The target is the phosphatidylglycerol/phosphatidylinositol transfer protein of Mycosarcoma maydis.

Target sequence: WEPTPGQGWQWSSCGTGDEVVNVESIVVSPDPPVPGQNLTVRAKGTVKDEVSDGTFADVIVKLGLIRLLARRFDVCEQARESNADLQCPLSAGEYELEHTVALPREIPPGKFNVHITGENQDGSNLLCLDLSIQFGFRR

Starting minibinder sequence: GEEEEFDEIDYSFIVVSIYFKLKEKYGLKDKLGEISARGLLKKLVRNFSEEQVIEAIDLFEKRYGSPAYEKFKKIVLEEYKKYNQ

Backbone model:
Amino acid sequence: WEPTPGQGWQWSSCGTGDEVVNVESIVVSPDPPVPGQNLTVRAKGTVKDEVSDGTFADVIVKLGLIRLLARRFDVCEQARESNADLQCPLSAGEYELEHTVALPREIPPGKFNVHITGENQDGSNLLCLDLSIQFGFRR
Amino acid sequence: GEEEEFDEIDYSFIVVSIYFKLKEKYGLKDKLGEISARGLLKKLVRNFSEEQVIEAIDLFEKRYGSPAYEKFKKIVLEEYKKYNQ
Repeated sequence: WEPTPGQGWQWSSCGTGDEVVNVESIVVSPDPPVPGQNLTVRAKGTVKDEVSDGTFADVIVKLGLIRLLARRFDVCEQARESNADLQCPLSAGEYELEHTVALPREIPPGKFNVHITGENQDGSNLLCLDLSIQFGFRR
Repeated sequence: GEEEEFDEIDYSFIVVSIYFKLKEKYGLKDKLGEISARGLLKKLVRNFSEEQVIEAIDLFEKRYGSPAYEKFKKIVLEEYKKYNQ
């Protein structure tokens, strides 16, 4: 396979509106994402209640019907380990974050879907997001 | 369990890449239902010979130069050992 730029990048909320974190926008650069280049993700959202130790996010990554990753992340530990600008405890408010990742030069062809959910430390729903992008195929 | 030496997403990208490369090269018309990356390793071993899989791994390692391919090769050889008993 030869690397090709991604197509059909999109994101959506799968939440009911009562989640602690309500994502308002996610913008990627470059758009479409390009294998082998850095990808910068800028997200804006509103946090309705404090986020503190015990909060987790569940991330499922699929390529078509193939589950590539299903992992639970401790949100506050991840923020500490990555030295993120936003740290727990995170008070209610409006937030913007920016993160850059290096995309691999070889990405298997197909439709990638990322599903992110989670629970705040008190058991309330944290967020629900669906992201998708197509590489190397028309549909 | 948790991957100690091998990132789960790196493993998943490699097994998918190898499977689809061999499927295309040898004309396998397998229809995949829902499956995990670990389950795909079992299909890889079932549908292709050890020699075919090792050749593909070496090609990808030469092309991309990642040490992850040597780790994946060890995993594949262990899976062939299980499959052939």

All structures and binding effects described here come from computational prediction, not from laboratory measurement.

## Round 1: positions 7 and 20

Carrying D to I at position 7 and F to Y at position 20, the binder is predicted to attach about as firmly as its parent, the best design so far and here the starting sequence. Loop position 7 makes no lasting contact with either side chain. In helix 1, Y20 keeps the old ring's contact with target I66 and adds L63, but binder S12 loses its hold on target L68. Gains and losses may cancel, and neither change is kept.

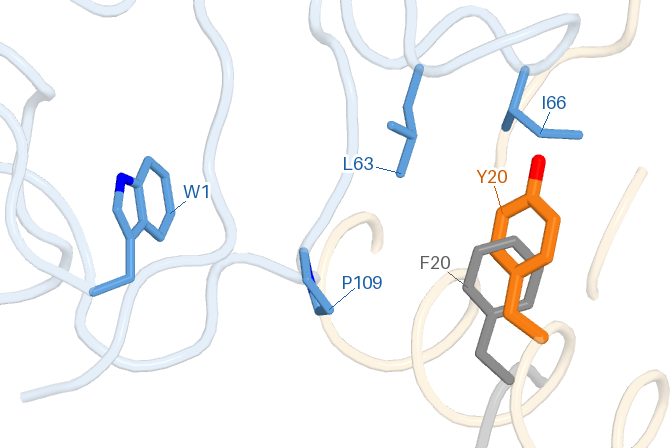
F to Y at position 20 near target W1, L63, I66 and P109, with the old side chain gray, the new one orange and target residues blue. The close-ups each come from a single predicted structure, whose polar contacts are dashed; the discussion ignores those that don't recur across predictions.

## Round 2: position 12

In predicted binding, the variant with S to W at position 12 is severely impaired. The parent's small serine, in helix 1, lies against target L68 and hydrogen-bonds to its backbone. With tryptophan, the model finds no reliable placement for the binder. The large indole probably cannot fit so near the target strand, and it lacks serine's hydroxyl. The parent stays.

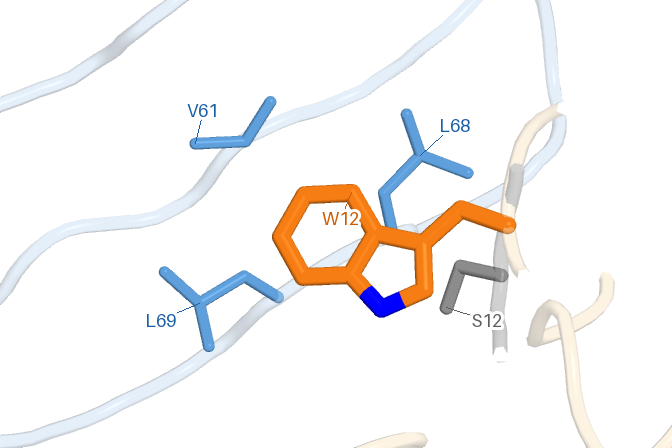
S to W at position 12, with target V61, L68 and L69.

## Round 3: positions 12 and 37

Per the model, S to F at position 12 with A to T at position 37 probably lowers affinity sharply. In the parent, S12 bonds to the backbone of target L68, while A37 in helix 2 pairs its own backbone with that of target R67. The variant's docking is uncertain. Either a bulky ring or a branched threonine could disturb these close approaches, so the blame cannot be divided. Both are dropped.

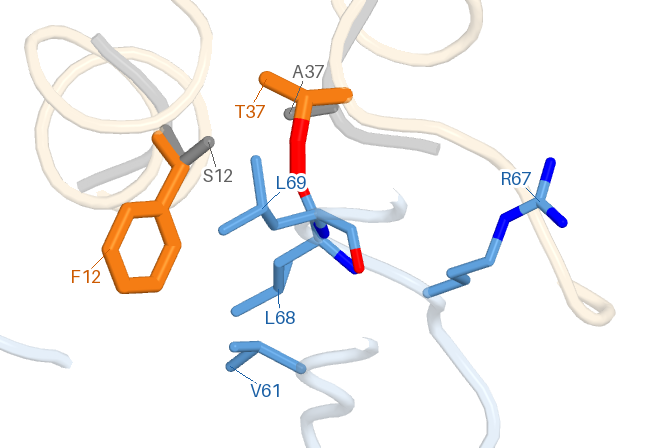
S to F at position 12 and A to T at position 37, with target V61, R67, L68 and L69 and the old binder overlaid on the new pose.

## Round 4: positions 20 and 35

After F to Y at position 20 and I to D at position 35, modelled binding is far worse than the parent's. Binder loop residue I35 normally covers target I66 and forms backbone hydrogen bonds with L65 and R67; now no dependable complex emerges. Since Y20 is tolerated in round 1, suspicion falls on the aspartate, whose charge would be costly to bury against isoleucine. The pair is discarded.

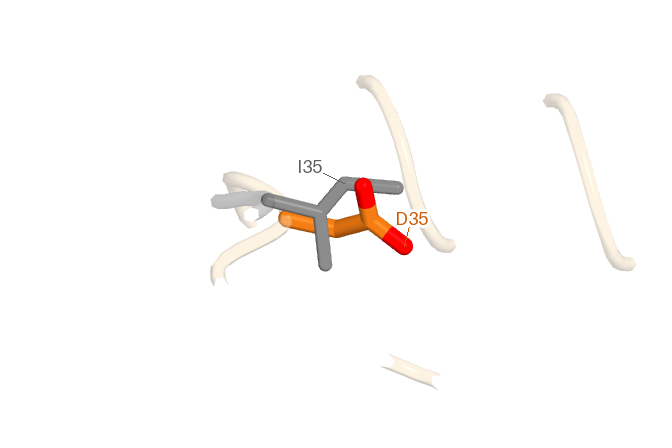
I to D at position 35, with the old binder overlaid on the new pose and no target residue near enough to draw.

## Round 5: position 20

The prediction for F to S at position 20 is a large setback. The parent's phenylalanine rests on target I66, and with serine the binder has no well-defined position on the target. A side chain this short and polar plausibly leaves that hydrophobic surface uncovered. F20 remains.

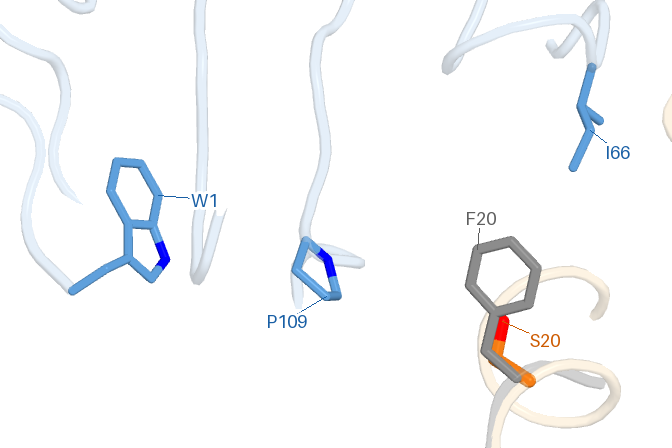
F to S at position 20, with target W1, I66 and P109.

## Round 6: positions 8 and 20

Following E to P at position 8 and F to Q at position 20, predicted affinity is roughly maintained. Binder loop residue E8 leans on target L69, whereas proline only grazes L68 and L69. Q20 meets target P109 in place of I66, and salt bridges appear from binder E24 and E34 to target R139 and K62, respectively. These may compensate for the missing ring. The parent is retained.

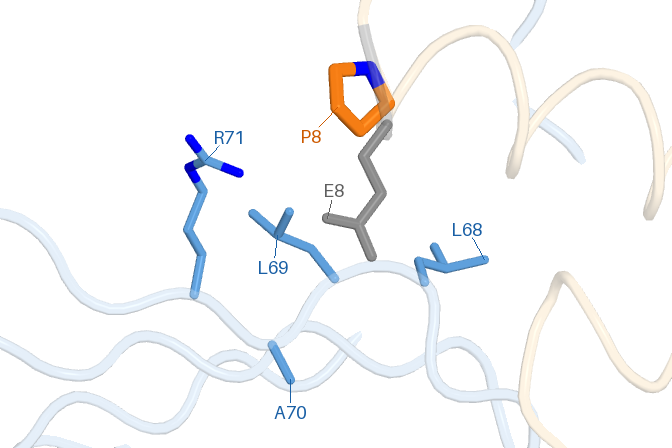
E to P at position 8, with target L68, L69, A70 and R71.

## Round 7: position 64

With Y to H at position 64, the binder is expected to attach with about equal firmness. Both rings sit against target E106 from helix 3, although binder F13 loses contact with target P104. The smaller ring seems an adequate substitute beside this polar loop residue, but it brings no advantage and is not adopted.

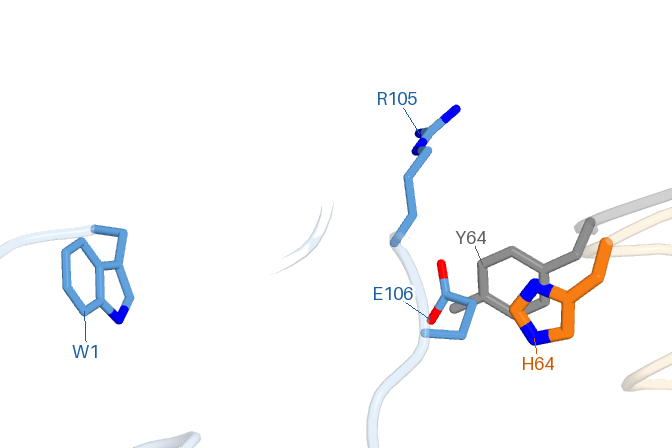
Y to H at position 64, with target W1, R105 and E106.

## Round 8: position 33

In computed binding, the variant with G to M at position 33 is essentially unchanged. This loop position only brushes target L65, before and after, so the added hydrophobic side chain apparently finds little to bury. Binder E34 trades its contact with target L65 for a salt bridge to K62, and binder K21 and R63 reach target W1. The parent keeps its glycine.

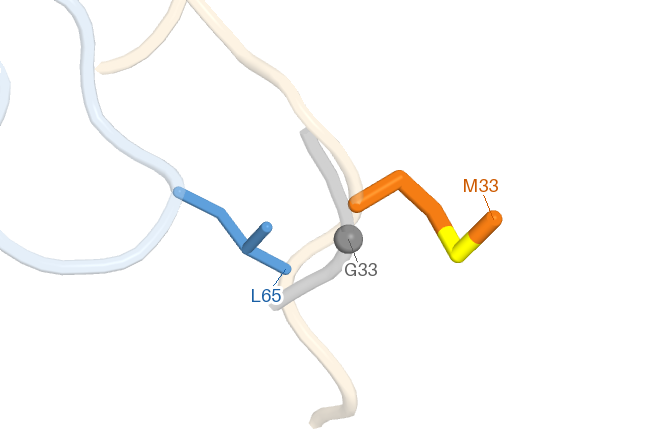
G to M at position 33, with target L65.

## Round 9: positions 16 and 20

According to the model, V to W at position 16 with F to L at position 20 probably reduces affinity greatly. In the parent's helix 1, V16 nestles against target I66 and P108, and F20 also meets I66. The variant cannot be placed with confidence. Tryptophan may overfill the valine's space, though losing the ring at position 20 could contribute. Neither change survives.

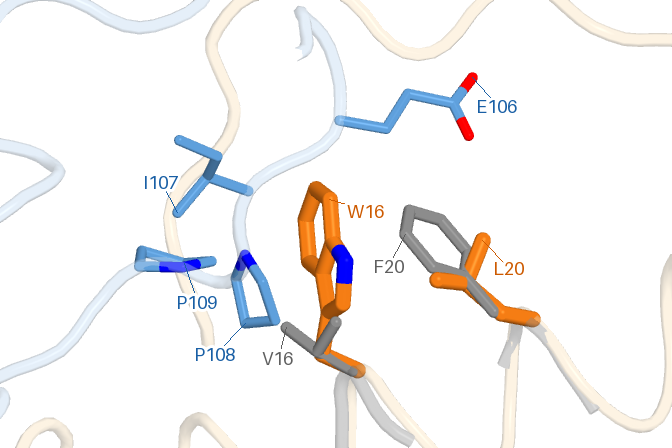
V to W at position 16 and F to L at position 20, with target E106, I107, P108 and P109 and the old binder overlaid on the new pose.

## Round 10: position 36

Predicted binding after S to Y at position 36 is much worse than the parent's. The serine only skims target I66 and R67, so its own contacts do little to explain why docking becomes unreliable. However, it lies between binder I35 and A37, which both bond to the target's backbone, and a large ring might distort that stretch. S36 stays.

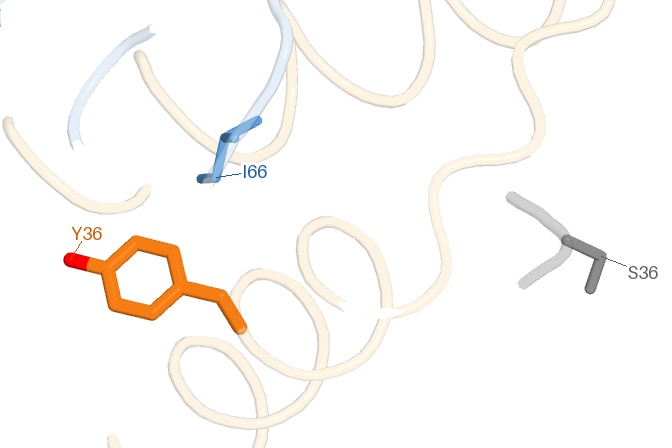
S to Y at position 36, with target I66 and the old binder overlaid on the new pose.

## Round 11: position 20

The prediction for F to Y at position 20, on its own, is an improvement. The ring's contact shifts from target I66 to P109. Binder E24 gains a salt bridge to target R139, and binder Y64 a hydrogen bond to the backbone of target W1. Tyrosine keeps the aromatic bulk while adding a hydroxyl, which may suit a partly exposed site.

This variant becomes the parent. In hindsight, the isoleucine at position 7 probably masks the benefit in round 1, and the aspartate at position 35 probably causes the loss in round 4.

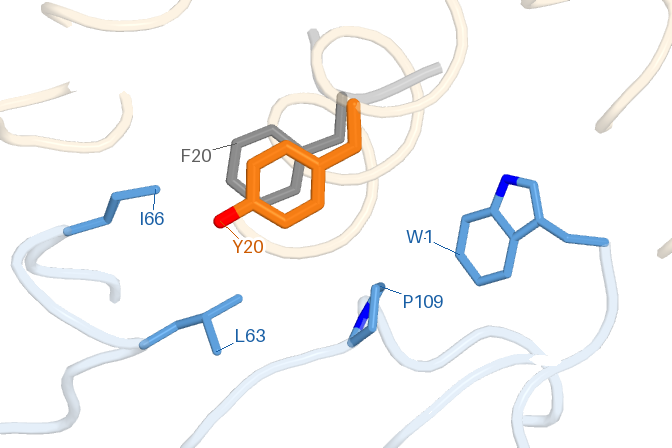
F to Y at position 20, with target W1, L63, I66 and P109.

## Round 12: positions 9 and 80

Following I to L at position 9 and Y to F at position 80, predicted affinity increases over the parent's. Position 9, in helix 1, contacts target L68 with either side chain, while position 80, in helix 4, has no lasting target contact. The salt bridge and hydrogen bond gained in round 11 disappear, as does a bridge from binder E8 to target R71.

The contacts therefore do not explain the gain. Leucine might fit better, or phenylalanine might favor the binder's own fold. Both changes pass into the new parent.

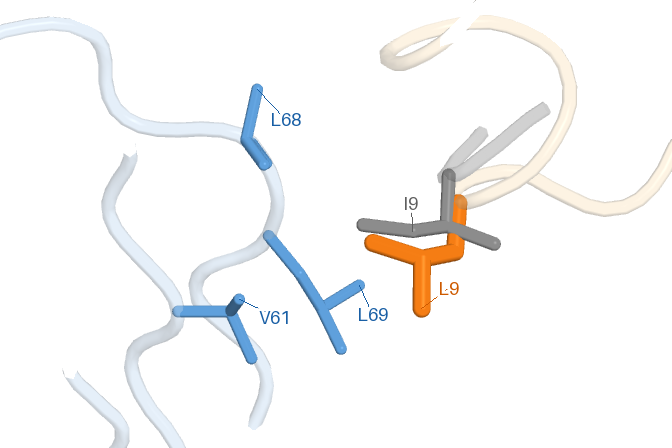
I to L at position 9, with target V61, L68 and L69.

## Round 13: position 8

Carrying E to D at position 8, the binder is predicted to attach slightly more firmly. The shorter aspartate gives up contact with target L69, but its neighbors engage. Binder E5 forms a salt bridge with target R67, binder D7 makes a backbone hydrogen bond to target R71, and binder L9 reaches target V61. Shortening the side chain while keeping its charge may let the loop settle differently. This variant is now the parent.

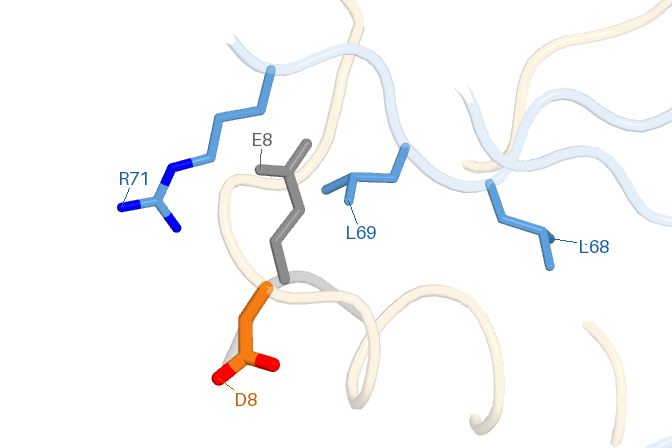
E to D at position 8, with target L68, L69 and R71.

## Round 14: positions 7 and 34

In modelled binding, the variant with D to E at position 7 and E to M at position 34 is impaired. E7 loses the hydrogen bond to target R71, while M34 lies against target L65 just as glutamate does. Binder L9, F13 and Y69 lose links to target V61, I107 and E106, respectively, and binder K21 nears the like-charged target R138. New contacts, including a bridge from binder E2 to target R67, apparently fail to compensate. Neither change is tested alone, and neither is kept.

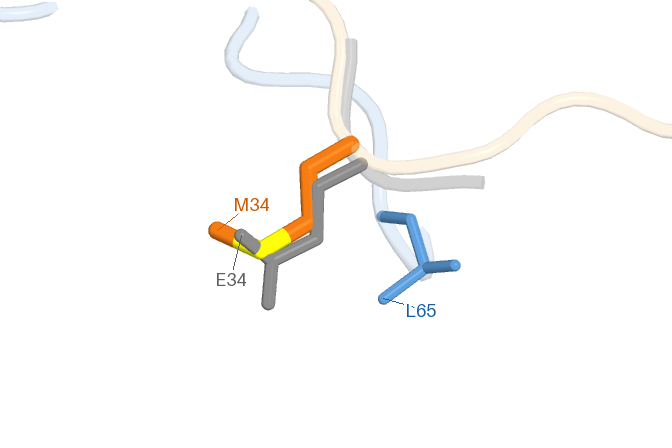
E to M at position 34, with target L65.

## Round 15: position 37

Per the model, A to W at position 37 probably weakens affinity drastically. Alanine's backbone hydrogen-bonds to that of target R67, and with tryptophan no trustworthy arrangement is found. Even a backbone bond depends on the side chain leaving room for the chains to meet, which an indole likely does not. The parent stands.

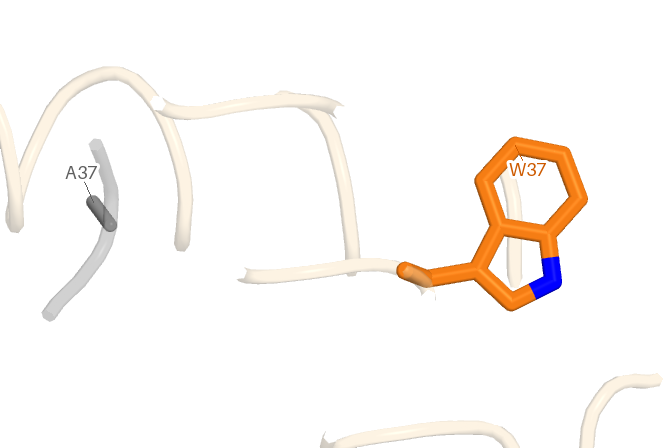
A to W at position 37, with the old binder overlaid on the new pose and no target residue near enough to draw.

## Round 16: positions 7 and 16

After D to Y at position 7 and V to W at position 16, computed binding falls far below the parent's. D7 ordinarily bonds to target R71, and V16 fits against target I66 and P108; the variant has no convincing binding mode. The resemblance to round 9 suggests crowding by tryptophan, although it has a companion change each time. Both changes are rejected.

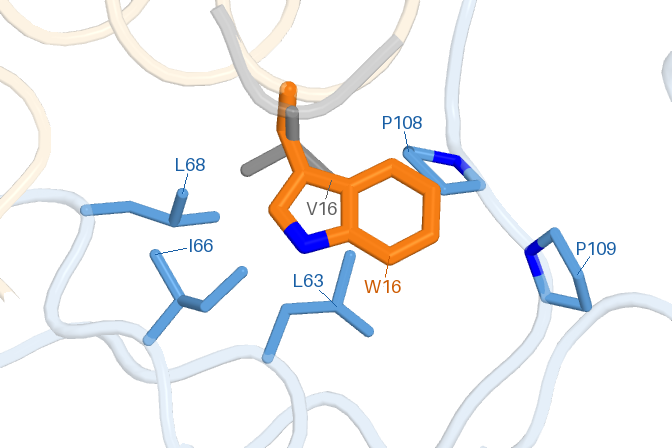
V to W at position 16, with target L63, I66, L68, P108 and P109.

## Round 17: position 20

The prediction for Y to Q at position 20 is a major setback. In this parent, tyrosine only lightly contacts target L63, I66 and P109, yet replacing it leaves the binder's placement unresolved. Glutamine is tolerated in round 6, alongside proline at position 8 in an earlier parent, so its effect seems to depend on the surrounding sequence. The contacts do not show why. Y20 is retained.

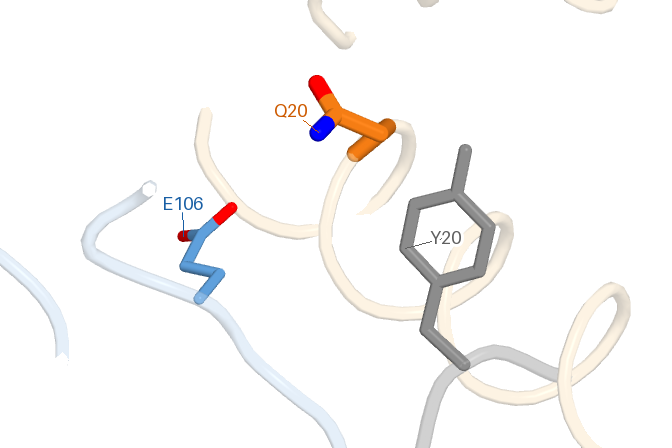
Y to Q at position 20, with target E106 and the old binder overlaid on the new pose.

## Round 18: positions 12 and 35

Following S to V at position 12 and I to Y at position 35, expected affinity decreases steeply, and the model settles on no clear complex. Valine removes the hydroxyl beside the backbone of target L68. Tyrosine may be too large to sit on target I66 while preserving the backbone bonds to L65 and R67. Either could be responsible, and the parent is unchanged.

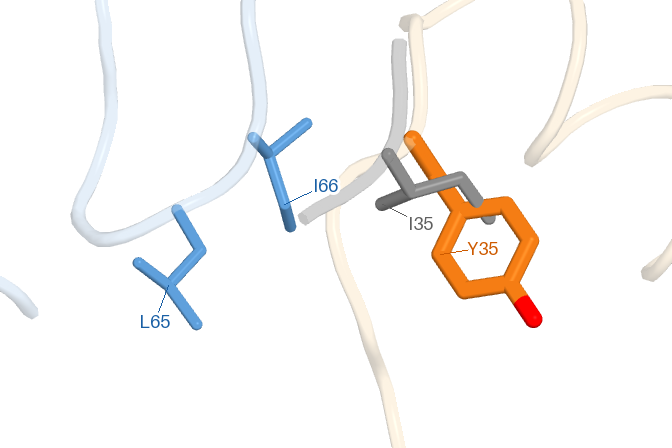
I to Y at position 35, with target L65 and I66.

## The resulting design

The best design is the one from round 13, with predicted binding far better than the start's, though its modelled interface is only moderately certain. It carries E to D at position 8, I to L at position 9, F to Y at position 20 and Y to F at position 80.

Final sequence: GEEEEFDDLDYSFIVVSIYYKLKEKYGLKDKLGEISARGLLKKLVRNFSEEQVIEAIDLFEKRYGSPAYEKFKKIVLEEFKKYNQ

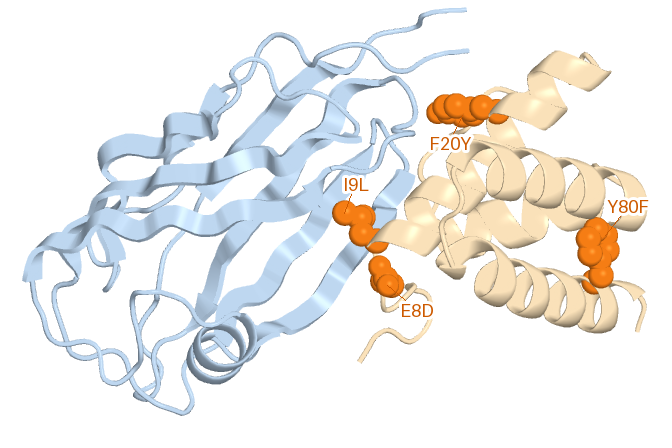
The whole final complex, with the target pale blue, the binder pale orange and side chains that differ from the start as orange spheres.

## What this target wants

The predictions favor a closely fitted hydrophobic face on binder helix 1. L9 covers target V61 and L68, and a compact V16 meets target I66 and P108. Binder F13, never varied, spans target L68, P104, I107, P108 and F112. Tyrosine fares best at position 20, where serine does poorly and glutamine is unreliable.

They also favor hydrogen bonds to the target's backbone from L65 to L68, supplied by a small S12, an aliphatic I35 and a small A37. Around this core, binder E5 and D7 engage target R67 and R71, aspartate is slightly preferred at position 8, and binder Y64 and Y69 meet target E106. Histidine at position 64 and methionine at position 33 are tolerated without benefit.

The clearest thing to avoid, by these predictions, is a large aromatic side chain at position 12, 36 or 37. Paired changes also argue, less directly, against tryptophan at position 16 and against aspartate or tyrosine at position 35.